Recognition of a DUF4890 domain-containing protein by an antibody Fv

The target was a DUF4890 domain-containing protein from Chitinophagaceae: MKRVLLWLMLLLSGLATRVNAQDLQKMQQRQKAAIQSAFRKKQVTPKEYYKLQEEQEVIRKAMERAKADDYLSPKEQNEIYGKLQRAEKRLRKYKTNREVY

The starting Fv, numbered sequentially along each of its heavy and light chains, was: VH: EVQLQESGPSLVKPSQTLSLTCSVTGDSSSSIDISWIRKFPGNKLEYMGYILGDGGTDYHPSLKSRISITRDTSKNQYYLQLNSVTTEDTATYYCASFFGDVWGAGTTVTVSS VL: DIVLTQSPATLSVTPGDSVSLSCRASQSDEDAIHWYQQKSHESPRLLIKYANTRVSGIPSRFSGSGSGTDFTLSINSVETEDFGMYFCQQVNDFPTTFGGGTKLEIK

All structures and effects on binding described here were computed, and none was measured.

Step 1. Heavy D58N + light Y50R changed an aspartate paired with target K42 and a tyrosine lying against target K47, Y50 and K51. Relative to the starting Fv, the pair was predicted to disfavor complex formation, so the start remained the working design. The variant could not be placed reliably. A lost salt bridge or a new positive charge near lysines could have been responsible.

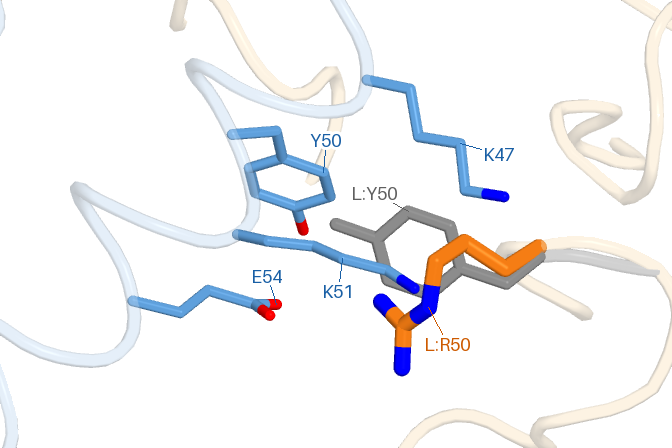
Light Y50R is overlaid on the earlier design's pose beside target K47, Y50, K51 and E54, with the old side chain gray, the new one orange and target residues blue. In every panel, a dashed line is a polar contact in that particular model; the text counts only contacts that most of the models share.

Step 2. Heavy D58S + heavy F99Y + light D29E altered the partner of target K42, a ring resting on target Y49, Y50 and Q53, and a residue without steady contact. The variant's predicted hold was far looser than the working design's, and it was dropped. No dependable binding geometry emerged. Charge loss was again a possible cause, as was a hydroxyl forced into aromatic packing.

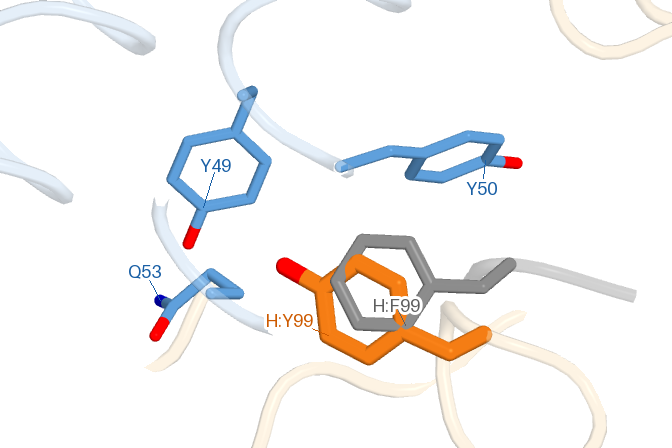
Heavy F99Y is shown with target Y49, Y50 and Q53.

Step 3. In light I33L + F94Y + T96S, the isoleucine had made no steady contact, the phenylalanine had grazed target K42 and P46, and the threonine had rested on P46. The mutations were predicted to make a better binder, which became the working design. Light Y94 took over the packing against target P46, while light L33 and S96 made no lasting contact. Light K49 gained a hydrogen bond to target Y50, although the heavy D58 salt bridge and packing by heavy D33 and light H34 were lost. Aromatic faces suit proline rings, which may explain the gain, but no mutation was tested alone.

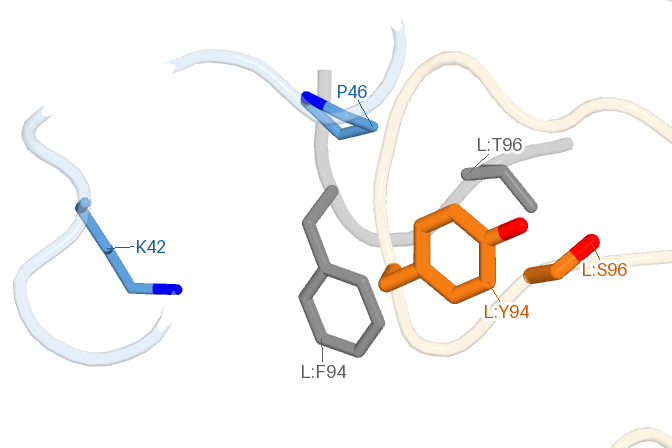
Light F94Y + T96S is shown with target K42 and P46.

Step 4. Heavy S31N lengthened a serine that only brushed target K32. Essentially no effect on affinity was predicted, and the serine was kept. The asparagine skimmed target K32 and Q36, and heavy D27 came near the like-charged target E64. The position was probably too peripheral to matter much.

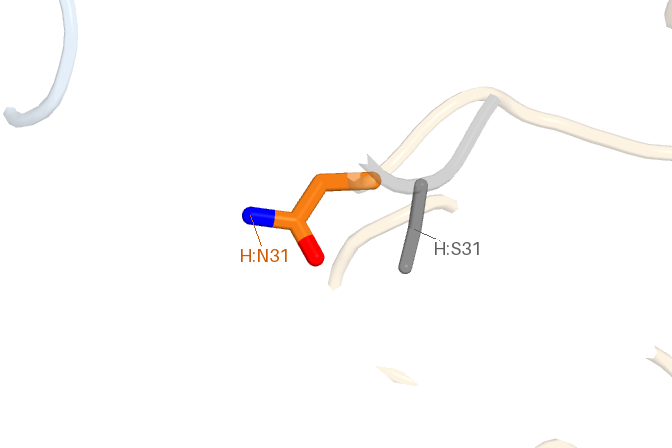
Heavy S31N is shown with no target residue close enough to draw.

Step 5. Heavy D33Q + Y50M replaced an aspartate hydrogen-bonded to target Q36 and Y49 and a ring set against target F39. The complex was expected to form far less readily, and both mutations were discarded. The glutamine bonded to target Y49 and Q53, and the methionine still met F39. However, heavy F98 shifted from target F39 to Y50 and Q53, and heavy F99 lost target Y49. The flexible replacements may have unsettled the neighboring aromatic fit.

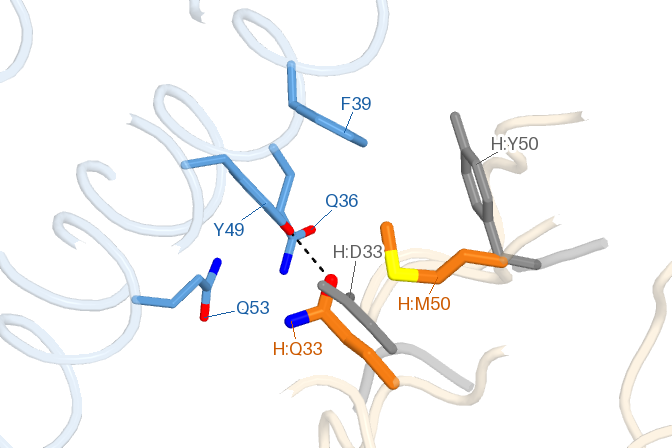
Heavy D33Q + Y50M is shown with target Q36, F39, Y49 and Q53.

Step 6. Heavy G53S added a side chain to a CDR-H2 glycine that scarcely reached target Q36. In the prediction it strongly disfavored complex formation relative to the working design, and the glycine stayed. The serine gained a hydrogen bond to target Q36, so the contacts did not explain the loss. The loop may have needed glycine's small size or backbone freedom.

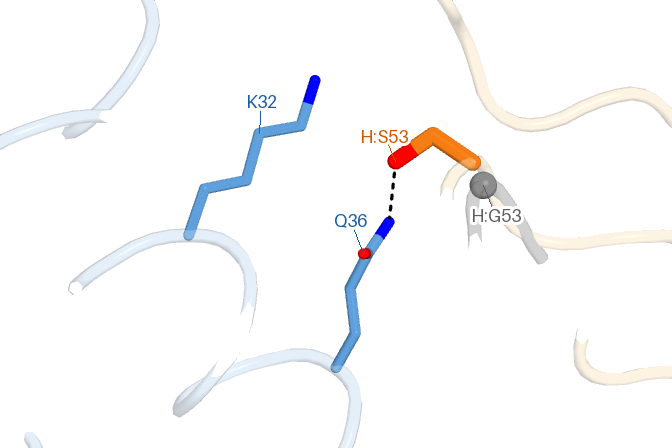
Heavy G53S is shown with target K32 and Q36.

Step 7. Heavy S31H + L52F + D54S changed the serine near target K32, a leucine nestled against target F39, R40 and Y49, and an aspartate that touched target Q36 and formed a salt bridge with R40. The modelled hold was far looser, and the working design stood. No reliable placement was found. Crowding by the larger ring and loss of the charge pair were both plausible causes.

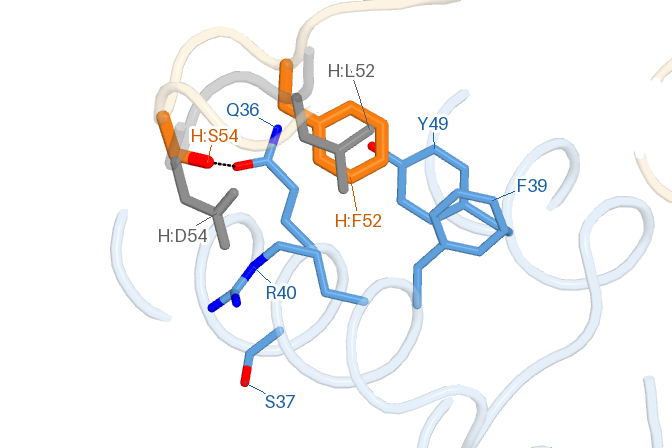
Heavy L52F + D54S is shown with target Q36, S37, F39, R40 and Y49.

Step 8. Heavy S31A + D54P again changed the serine bordering target K32 and the aspartate paired with target R40. The pair was predicted to leave a far poorer binder and was not retained. Its contacts could not be assigned with confidence. Proline offered the arginine no countercharge and may also have distorted CDR-H2.

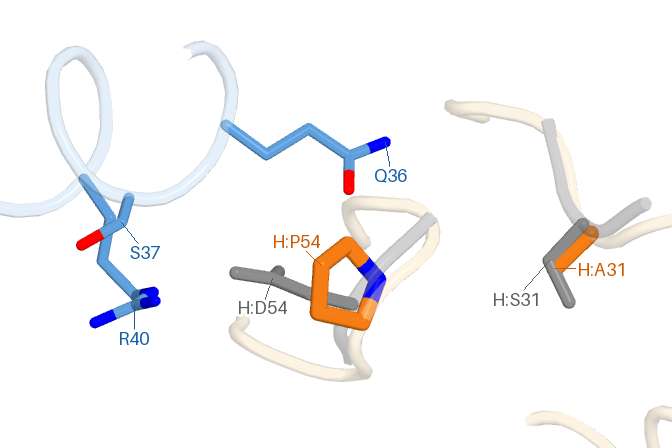
Heavy S31A + D54P is overlaid on the earlier design's pose beside target Q36, S37 and R40.

Step 9. Heavy D33P + G53S replaced the hydrogen-bond partner of target Q36 and Y49, along with the glycine at the edge of Q36. The computed effect on affinity was severely detrimental, and the variant, which had no well-defined pose, was set aside. Heavy G53S had already done great harm alone, so the proline's share was unknown, although its side chain could not have kept the hydrogen bonds.

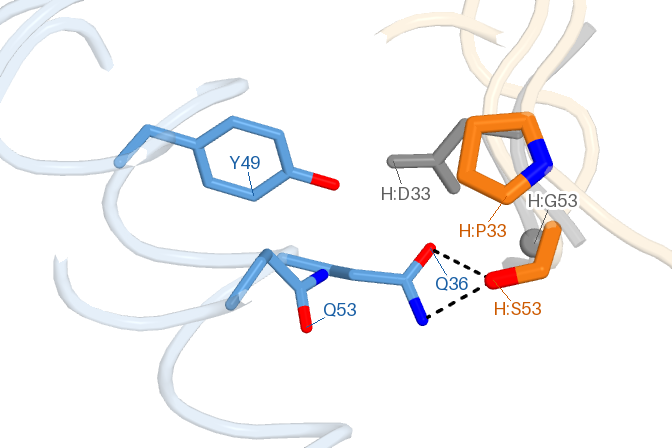
Heavy D33P + G53S is shown with target Q36, Y49 and Q53.

Step 10. Light Y50S put a small polar residue where a tyrosine had lain against target K47 and Y50. The complex was expected to form far less readily, and the tyrosine was kept. No trustworthy pose resulted. Because serine retained a hydroxyl, this single mutation suggested that the ring mattered, probably as a broad surface for the lysine's aliphatic stem and the target tyrosine.

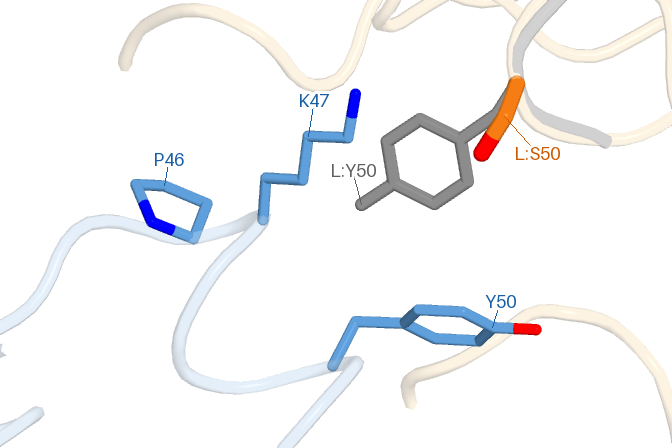
Light Y50S is overlaid on the earlier design's pose beside target P46, K47 and Y50.

Step 11. Light A32S + D93T changed residues in CDR-L1 and CDR-L3 that had no steady target contact in the working design. The pair was predicted to favor complex formation and was carried forward. The serine only grazed target K47, and the threonine made no stable contact, which left the gain largely unexplained. An indirect effect on loop shape was possible.

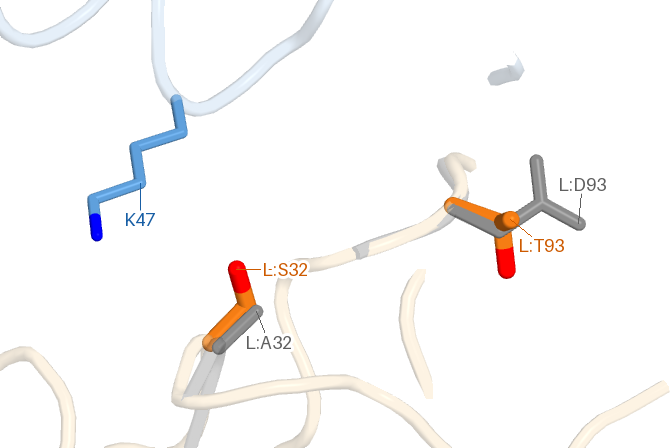
Light A32S + D93T is shown with target K47.

Step 12. Heavy G56Y + light Y94S exchanged a glycine that brushed target R40 and the tyrosine covering target P46. Judged against the new working design, the predicted hold was far looser, and neither mutation was kept. Heavy Y56 leaned on target R40 and light K49 paired with target E54, but light S94 lost touch with target P46. Uncovering that proline, or removing a loop glycine, presumably outweighed the additions.

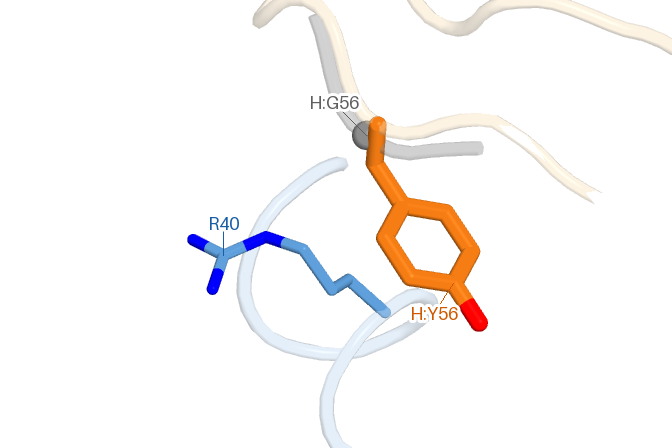
Heavy G56Y is shown with target R40.

Step 13. Heavy G53L + light K49L + light Y50F altered the glycine beside target Q36, a framework lysine that packed and hydrogen-bonded with target Y50, and the ring against target K47 and Y50. The result was predicted to be a far poorer binder and was rejected. Light L49 kept the packing without the hydrogen bond, and light F50 also reached target P46. Heavy L53 engaged target Q36, while heavy L52 left target F39 and light Y94 left P46. Step 6 made the glycine replacement a likely contributor, though the light mutations could not be cleared.

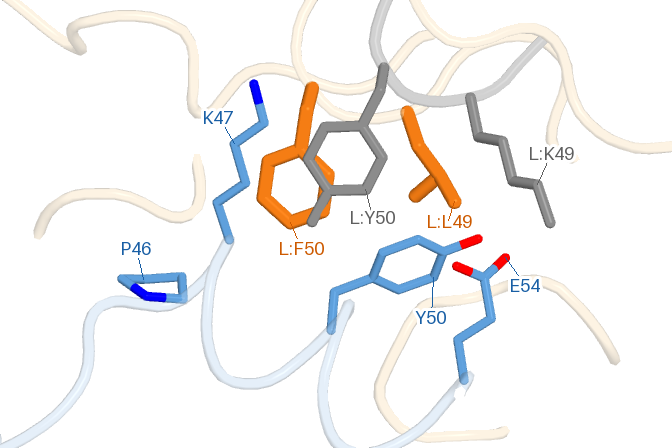
Light K49L + Y50F is shown with target P46, K47, Y50 and E54.

Step 14. Heavy Y50R + L52K placed basic side chains where both old residues had met target F39 and the leucine had also met R40. The expected effect on affinity was strongly detrimental, and the working design was unchanged. The complex could not be modelled confidently. Positive charges were probably ill suited to a nonpolar ring flanked by target R40 and K42.

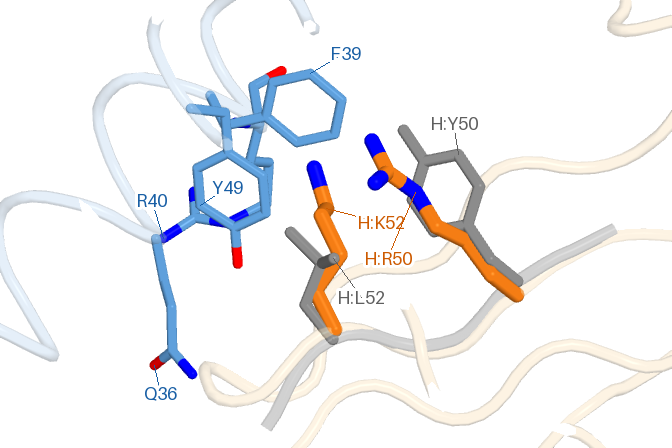
Heavy Y50R + L52K is overlaid on the earlier design's pose beside target Q36, F39, R40 and Y49.

Step 15. Heavy S31N + light Y50P changed a serine by then without steady contact and the tyrosine spanning target K47 and Y50. The complex was predicted to form less readily, and the pair was dropped. The asparagine brushed target Q36, and the proline retained target Y50 but not K47. Salt bridges to target K42 and E54 returned, while light K49 lost its hydrogen bond and heavy D54 left target Q36. Since heavy S31N had earlier been neutral, replacing the tyrosine was the likelier cause.

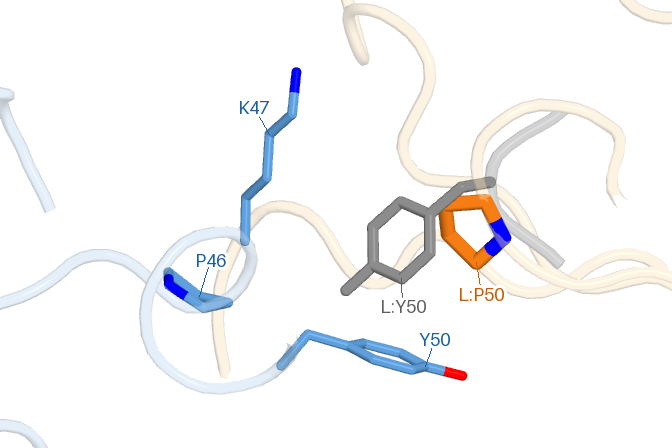
Light Y50P is shown with target P46, K47 and Y50.

Step 16. Light P95I replaced a CDR-L3 proline that had no persistent target contact. Relative to the working design, it was computed to favor complex formation, and it was adopted. The isoleucine made no steady contact either, but neighboring light Y94 now also lay against target F39 and K42, and heavy D58 regained its salt bridge with K42. Lifting proline's backbone constraint may have let the tyrosine settle more fully.

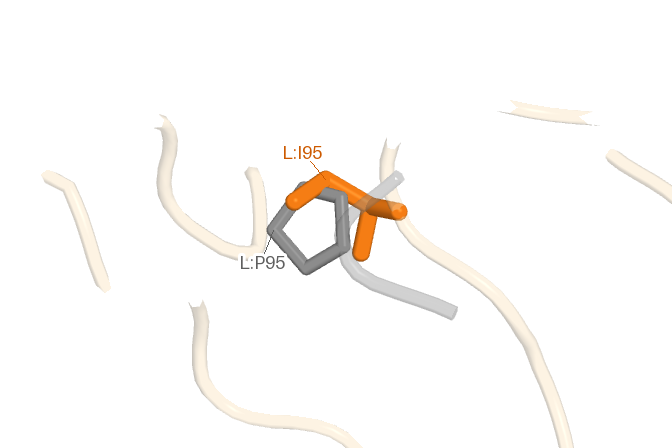
Light P95I is shown with no target residue close enough to draw.

Step 17. Heavy S31N was applied to the updated working design, in which the serine had no steady contact. The predicted hold was neither appreciably firmer nor looser, and the serine remained. The asparagine just reached target Q36, consistent with a position on the rim of the interface.

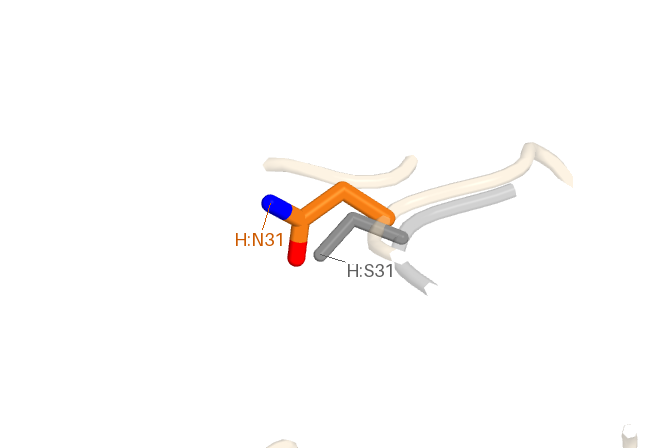
Heavy S31N is shown without target residues, none being near enough to draw.

The best design overall came from step 16 and carried light A32S + I33L + D93T + F94Y + P95I + T96S, with the heavy chain unchanged. It was predicted to bind far better than the start, and its interface was modelled with confidence.

Its sequence was: VH: EVQLQESGPSLVKPSQTLSLTCSVTGDSSSSIDISWIRKFPGNKLEYMGYILGDGGTDYHPSLKSRISITRDTSKNQYYLQLNSVTTEDTATYYCASFFGDVWGAGTTVTVSS VL: DIVLTQSPATLSVTPGDSVSLSCRASQSDEDSLHWYQQKSHESPRLLIKYANTRVSGIPSRFSGSGSGTDFTLSINSVETEDFGMYFCQQVNTYISTFGGGTKLEIK

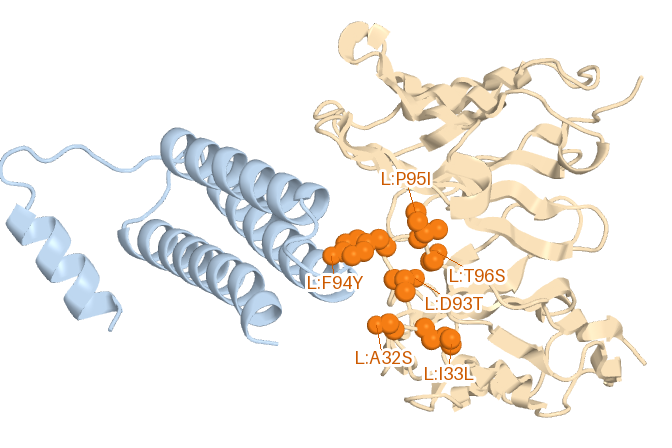
The whole final complex is shown with the target pale blue, the binder pale orange and the side chains that differ from the start as orange spheres.

Against this target, the predictions favored an aromatic and aliphatic center bordered by acids. Heavy Y50, L52 and F98 gathered around target F39, heavy F98 and F99 met target Y49, and heavy F99 also covered target Y50 and Q53. Light Y50 supplied a ring for target K47 and Y50, and light K49 hydrogen-bonded to the latter. Heavy D54, heavy D58 and light D31 paired with target R40, K42 and K47 respectively, while heavy D33 hydrogen-bonded to target Q36 and Y49. Most of these roles rested on modelled contacts or combined mutations rather than single changes.

In CDR-L3, the predictions preferred tyrosine at light 94 followed by isoleucine rather than proline. That tyrosine finally lay against target F39, K42 and P46 and hydrogen-bonded to the backbone of target V44. They disfavored variants that removed the contacting acids, put positive charge near the target's basic residues, stripped the ring from light 50 or 94, or gave heavy G53 a side chain, even one that made a new hydrogen bond.